# Reshaping an antibody against an AraC-like DNA-binding protein

Our target is a bacterial AraC-like DNA-binding protein.

Target sequence: MLRLIEADLDRDLSLAVLADESGYSRSHFLRMFRSATGFTPHQYLVFRRIEKAKSLMKNSKATLVEIALDCGFSSHAHFTRVFQRTLNVAPSYFRRHL

Starting antibody Fv, each chain numbered sequentially: VH: QVQLVQSGAEVKKPGASVKVSCKASGYTFTDYWMNWVRQAPGQGLEWIGVIWPYLSRSWLDQKFKDRVTITVDKSTSTAYMELSSLRSEDTAVYYCAREDEEKEALDYWGQGTLVTVSS VL: EIVLTQSPATLSLSPGERATLSCRASESVTDSGNNKLNWFQQKPGQPPKLLIHAASKLASGVPSRFSGSGSGTDFTLTISSLEPEDFAVYFCQQFGSDTFTFGGGTKVEIK

Predicted complex (target, then binder):
């Protein structure tokens, strides 16, 4: 386990770096990661960001813009799209109905 | 080496349905979103909808909500778009396009599938 | 829905000239300092090709003669010195909302 997937790198570059650091091919690293976690590295990152966002919505007064950036999304719009496609509800609606 | 290869041209009558396929290769199919976009002859581009293959969950433009179904087959890395109740104004080239959600961009496109609806 | 208006509709120029293409959005497509606007090139019989994302970031393999700028509602694509292969249709696309919309395009044609 080398650098964690938390780095803000291009998706293809991040995979190549992680594979090289582990000494495995890209495809072999993907299989190992999926076997160990049940996710690809990208899927893992997306779901982790969304779970952090849900926690911040419950446990703070931070705005949705602030939450988006703190969770590693590039913008409120980026966060909103990923949140909606992951949970099938808008972030504002989700927070209002906590 | 990213490639999106679409099914061949189709000629249909009004009222029929068409199902266009888009086979992806050269990347992890479930990590990118797949969009469908069409272009009528001599016209601009019109977004139809998107699917996230990992969740098999799709979102459609309101205009297409009742006539389009977007699906995937993860085992063959293939996306499908089915358009029903065809009309002559549905004559267009239909494209699949991969979305990189972090770049917020449609970075690779299929070659297009001409669907002709003639009475 | 966000409407994108491109101008001019046609730009007639010679190789070596500078091309300046405009895209105006009906409402701001800038969010948290990020410009949600892309540029595409399309040649006859071909799919669109991504040139610029986030208003100003060149896509992989795109020559440096292409550049994008702007924010809010006003965006510009510039080709510093036209090459023969640059005569094509260019259009902008936004995703400042849940749906994508495209501009009507600017045709850059040889004078």

Every structure and binding outcome here is computed rather than measured.

## Round 1: H:W59S and L:D98N

We begin with H:W59S and L:D98N, and the predicted result is severely impaired binding. H: marks the antibody's heavy chain and L: its light chain; unprefixed residues are the target's.

In the parent, our best design so far, H:Trp59 of CDR-H2 lies against Arg85, while L:Asp98 of CDR-L3 only grazes Arg81, Gln84 and Arg85. The swaps remove a broad ring and a negative charge near arginines, and either could matter. The variant cannot be placed reliably, so we keep the parent.

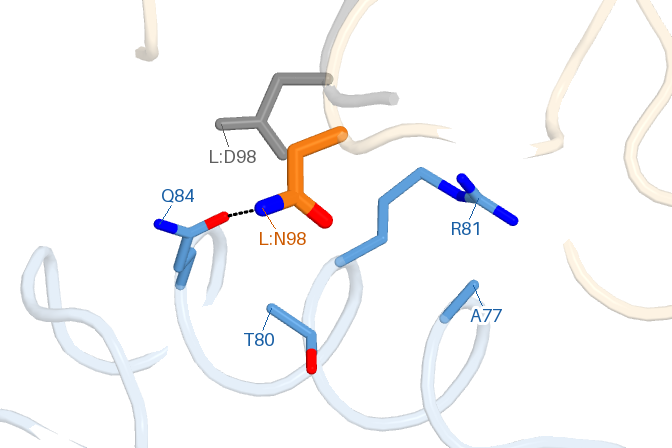
L:D98N near Ala77, Thr80, Arg81 and Gln84, with the old side chain gray, the new one orange and target residues blue. The close-ups each come from a single predicted structure, whose polar contacts are dashed; some don't hold up in repeat predictions, and the text doesn't count them.

## Round 2: H:T28S and H:D100N

As a result of H:T28S and H:D100N, much of the predicted affinity is lost.

H:Thr28 in CDR-H1 merely brushes Leu30 and Thr40, but H:Asp100 in CDR-H3 forms a salt bridge with Arg11. Asparagine keeps the shape without the charge, making it the likelier culprit, though the swaps come together and yield no dependable structure.

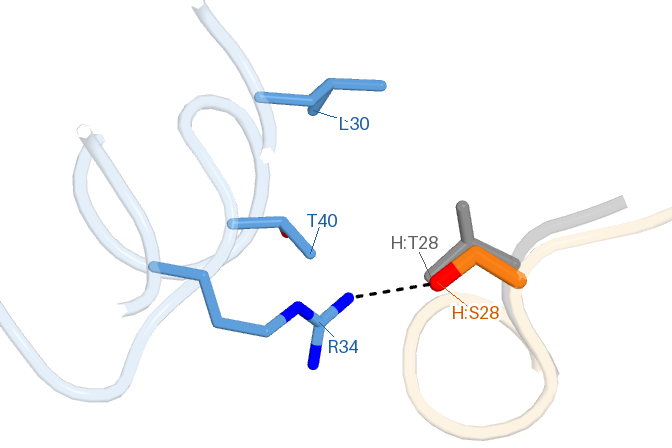
H:T28S with Leu30, Arg34 and Thr40.

## Round 3: L:K36Y

Against this target, L:K36Y makes for a far worse predicted binder.

L:Lys36 in CDR-L1 hydrogen-bonds to Ser75 in a target loop. The variant's position is uncertain, but we can infer that a stiff, neutral ring substitutes poorly for a flexible amine.

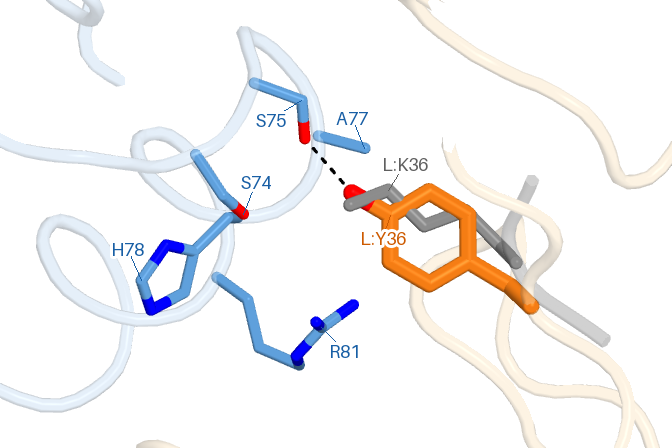
L:K36Y with Ser74, Ser75, Ala77, His78 and Arg81.

## Round 4: H:T30Y and H:D31S

In the variant carrying H:T30Y and H:D31S, the modelled interaction is greatly weakened.

Both sit in CDR-H1. H:Thr30 hydrogen-bonds to Gln43, while H:Asp31 hydrogen-bonds to Thr40 and rests against it and His42. Enlarging one and shortening the other may spoil that polar fit, though we get no trustworthy arrangement to inspect.

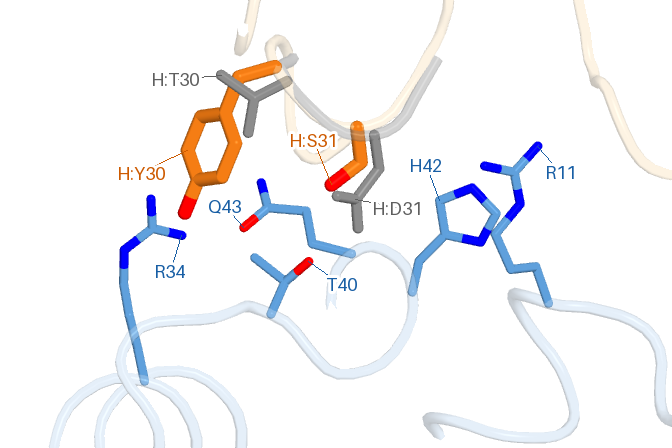
H:D31S and H:T30Y, laid onto the parent's pose, with Arg11, Arg34, Thr40, His42 and Gln43.

## Round 5: H:Y32F and H:D100K

We change the binder by H:Y32F and H:D100K, and what follows is a large predicted impairment.

H:Tyr32 in CDR-H1 leans on Arg11, the salt-bridge partner of H:Asp100. Phenylalanine keeps the ring, but lysine brings positive charge toward the arginine. The complex is unresolved, so repulsion is only an inference. Still, both attempts that remove this acid fare badly.

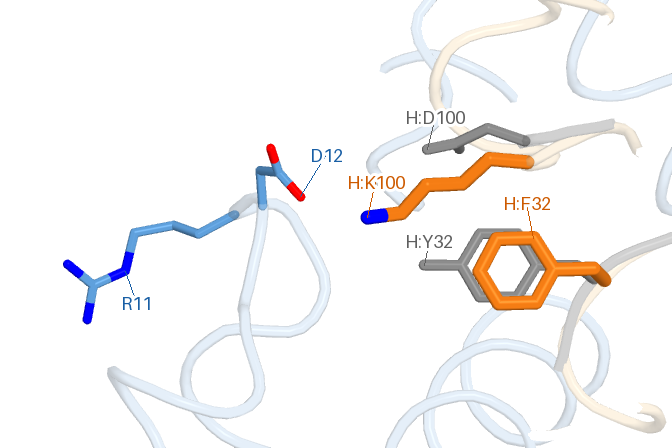
H:Y32F and H:D100K with Arg11 and Asp12.

## Round 6: H:W33Y and H:E104M

With H:W33Y and H:E104M, computed affinity falls steeply.

H:Trp33 in CDR-H1 covers Arg81, Val82 and Arg85 along a helix. H:Glu104 in CDR-H3 touches His78 and pairs with Arg81. A smaller ring and a missing charge could each loosen this patch, and no clear binding mode emerges.

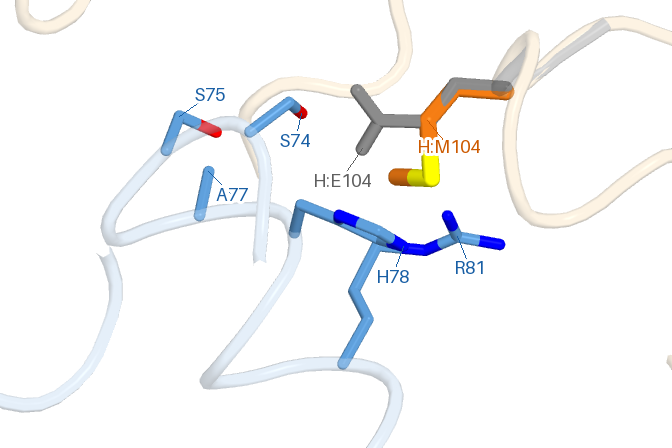
H:E104M, laid onto the parent's pose, with Ser74, Ser75, Ala77, His78 and Arg81.

## Round 7: H:E101D and L:S32G

Together, H:E101D and L:S32G make for a worse predicted binder.

H:Glu101 in CDR-H3 hydrogen-bonds to His42 and His78, and L:Ser32 in CDR-L1 sits against Ser75. Aspartate keeps the charge with less reach, while glycine removes a side chain and adds flexibility. Lacking a reliable structure, we cannot divide the blame.

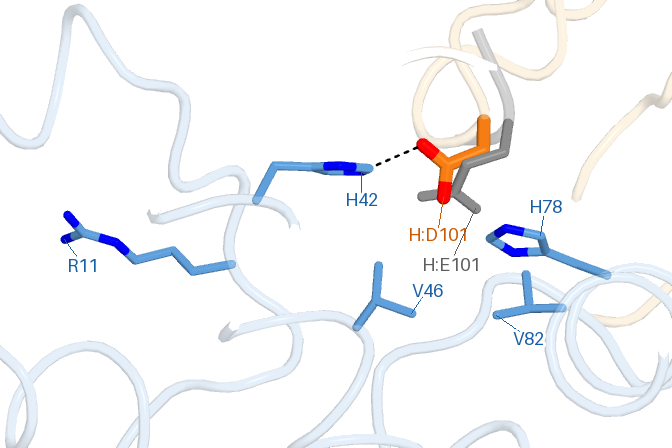
H:E101D with Arg11, His42, Val46, His78 and Val82.

## Round 8: L:S32N and L:K36Y

In the L:S32N and L:K36Y variant, the predicted interaction is much weaker.

Both original residues contact Ser75, and their bulkier replacements leave the placement in doubt. L:K36Y already does heavy damage alone, so we learn only that asparagine does not rescue it.

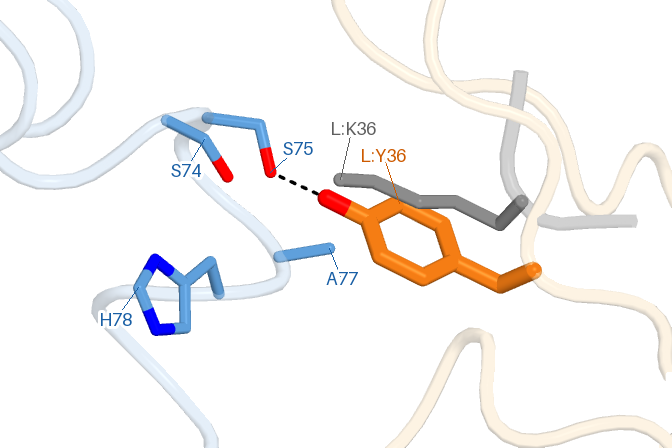
L:K36Y with Ser74, Ser75, Ala77 and His78.

## Round 9: H:W59D

The binder is changed by H:W59D, and modelled binding is badly impaired.

You might expect an acid to suit Arg85, yet no convincing complex forms. Together with round 1, this suggests that the arginine favors tryptophan's broad face here over a small polar group. We still hold the starting design.

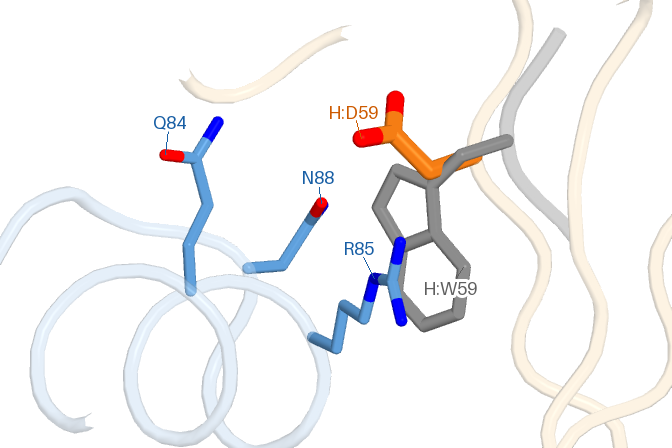
H:W59D with Gln84, Arg85 and Asn88.

## Round 10: H:R57N

As a result of H:R57N, predicted affinity is gained.

H:Arg57 in CDR-H2 hydrogen-bonds to the backbone of Arg85 and Thr86 and touches Asn88. Asparagine preserves all this and also nestles against Arg85. Nearby, H:Trp52 gains contact with Val46, and H:Leu55 with Phe47 and Thr86, although H:Glu99 loses its salt bridge to Arg81.

A shorter, neutral hydrogen-bond donor plausibly lets the loop settle closer to this positive surface. This variant becomes the parent.

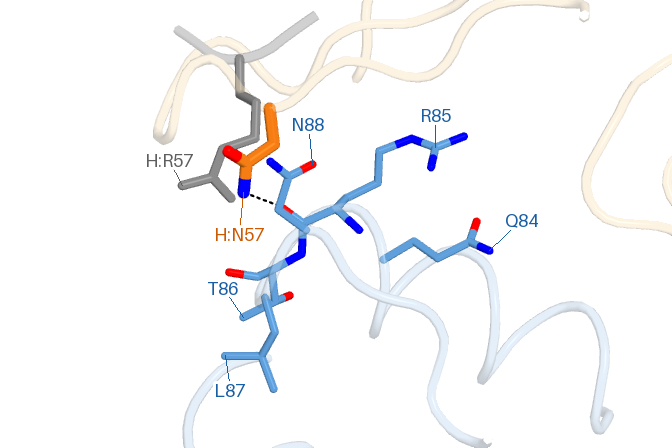
H:R57N with Gln84, Arg85, Thr86, Leu87 and Asn88.

## Round 11: H:Y54R and L:G96S

The pair H:Y54R and L:G96S makes for a much poorer predicted binder.

H:Tyr54 in CDR-H2 fits against Phe39, Gln43 and Phe47, whereas L:Gly96 in CDR-L3 hardly reaches Ala77. Arginine seems ill suited to that aromatic patch, but replacing glycine could also strain its loop. The variant's orientation is too uncertain to tell us.

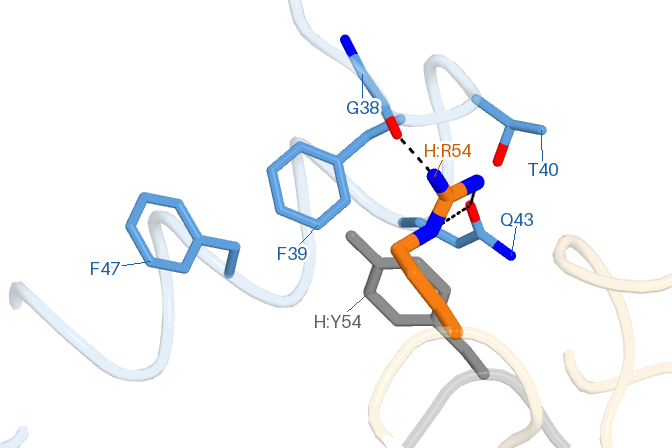
H:Y54R with Gly38, Phe39, Thr40, Gln43 and Phe47.

## Round 12: H:L55T and H:N57D

With H:L55T and H:N57D, the modelled interaction is weakened.

H:Leu55 loses its packing against Phe47 and Thr86, and H:Asn57 loses its backbone bonds. Neither replacement holds a lasting contact, and the antibody adopts a different pose. Threonine offers less hydrophobic surface, and aspartate, unlike asparagine or arginine, cannot donate a side-chain hydrogen bond. Either may contribute, and we retain the parent.

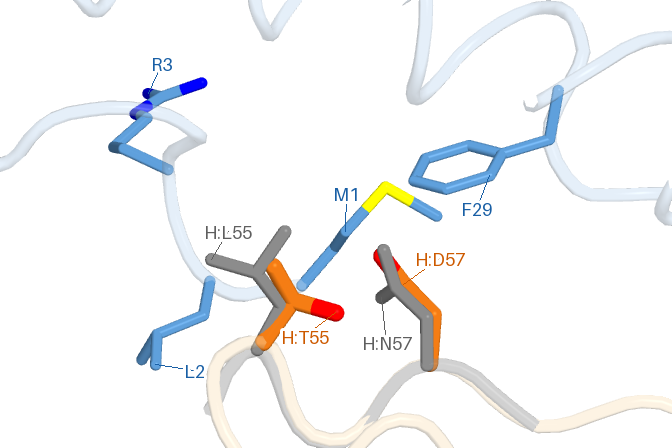
H:N57D and H:L55T, with the old binder laid onto the new pose, near Met1, Leu2, Arg3 and Phe29.

## Round 13: H:Y54F and H:E101D

We introduce H:Y54F and H:E101D, and what follows is a predicted enhancement of binding.

H:Phe54 keeps the contacts with Phe39, Gln43 and Phe47, so the hydroxyl appears dispensable. H:Asp101 gives up side-chain contact with His78 but gains a salt bridge to Arg11. It still hydrogen-bonds to His42 and, through its own backbone, to His78. Elsewhere, H:Glu99 regains Arg81 and H:Glu102 touches His42, while L:Phe95 loses a backbone hydrogen bond to Arg81.

Remember that H:E101D appeared in round 7 with another partner and parent. Context evidently matters, and neither swap earns sole credit. We carry both forward.

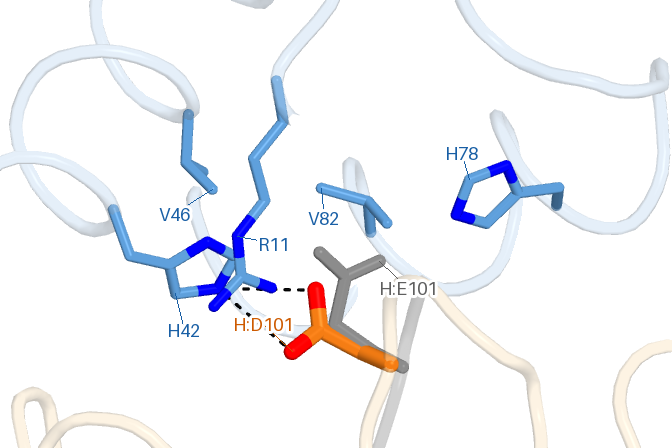
H:E101D with Arg11, His42, Val46, His78 and Val82.

## Round 14: H:W33E and L:N34K

As a result of H:W33E and L:N34K, computed affinity drops sharply.

H:Glu33 forms a salt bridge with Arg85 but abandons the tryptophan's packing on Arg81 and Val82. In CDR-L1, L:Asn34 hydrogen-bonded to the Ser74 backbone, whereas lysine only skims that residue. H:Glu99 switches from Arg81 to Arg85, and H:Asp101 trades its hydrogen bond with His42 and its backbone bond to His78 for side-chain contact with His78. The new charge pairs apparently cannot repay these losses, so the parent stays.

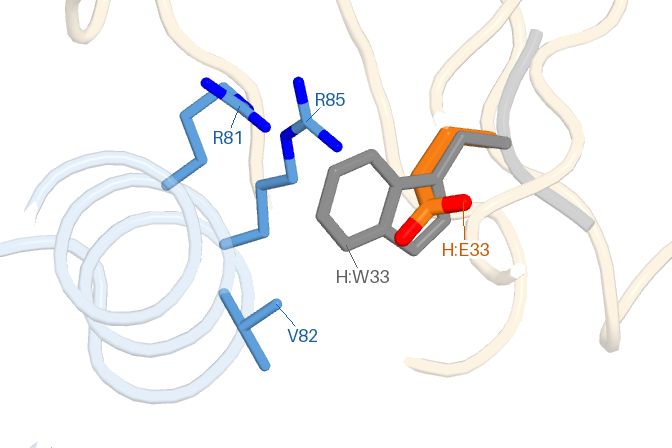
H:W33E with Arg81, Val82 and Arg85.

## Round 15: L:F95Y and L:F100L

Against the target, L:F95Y and L:F100L make for a better predicted binder.

These CDR-L3 residues scarcely meet it. L:Phe95 brushes Ala77 and Arg81, and its replacement only Ala77; L:Leu100 grazes Arg81 as phenylalanine did. Meanwhile, L:Asp98 gains a hydrogen bond to Gln84, and H:Glu104 loses its salt bridge to Arg81. The loop may shift subtly, but the contacts do not really explain the gain. We keep both swaps.

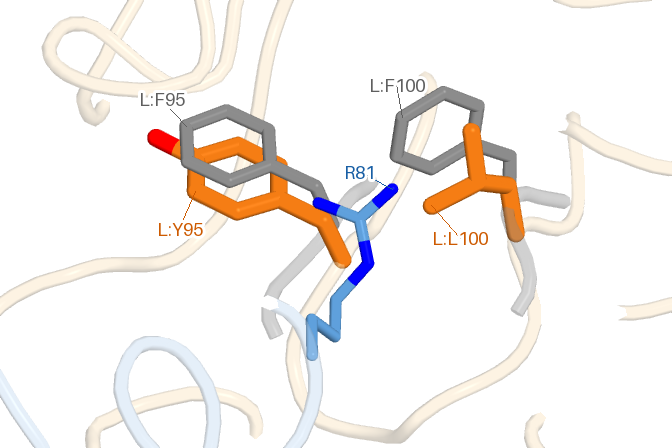
L:F95Y and L:F100L with Arg81.

## What this target wants

Our best design carries H:Y54F, H:R57N, H:E101D, L:F95Y and L:F100L. It is predicted to bind far better than the start, with a confidently modelled interface.

Final sequence: VH: QVQLVQSGAEVKKPGASVKVSCKASGYTFTDYWMNWVRQAPGQGLEWIGVIWPFLSNSWLDQKFKDRVTITVDKSTSTAYMELSSLRSEDTAVYYCAREDDEKEALDYWGQGTLVTVSS VL: EIVLTQSPATLSLSPGERATLSCRASESVTDSGNNKLNWFQQKPGQPPKLLIHAASKLASGVPSRFSGSGSGTDFTLTISSLEPEDFAVYFCQQYGSDTLTFGGGTKVEIK

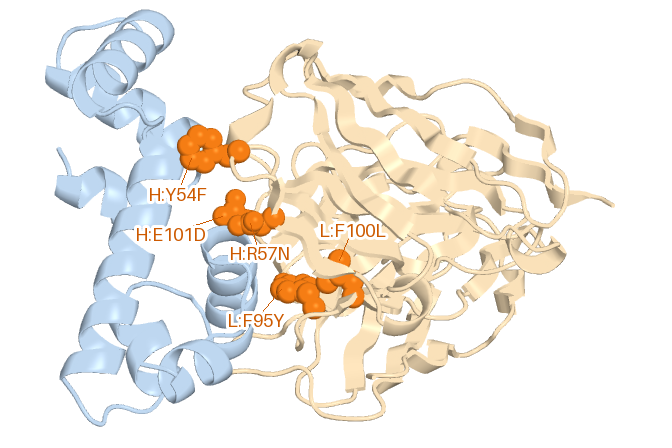
The whole final complex, with the target pale blue, the binder pale orange and side chains that differ from the start as orange spheres.

The predictions favor broad rings against the helix bearing Arg81 and Arg85, supplied by H:Trp33, H:Trp52 and H:Trp59. They favor hydrophobic H:Phe54 and H:Leu55 around Phe47, and a compact, neutral donor, H:Asn57, at the backbone of Arg85 and Thr86.

CDR-H3 supplies the acids: H:Glu99 for Arg81, H:Asp100 and H:Asp101 for Arg11, and H:Glu102 for Arg49. Polar residues complete the fit, with H:Thr30 and H:Asp31 at Thr40 and Gln43, L:Asp31, L:Ser32, L:Asn34 and L:Lys36 along Ser74 to Ala77, and L:Asp98 at Gln84.

The clearest predicted warnings, from single swaps, are against aspartate at H:59 and tyrosine at L:36. Paired swaps also argue, less directly, against shrinking H:Trp33, removing the acid at H:100, or putting charge at H:54 or H:57. Even on this arginine-rich surface, the predictions favor keeping the tryptophans over trading them for acids.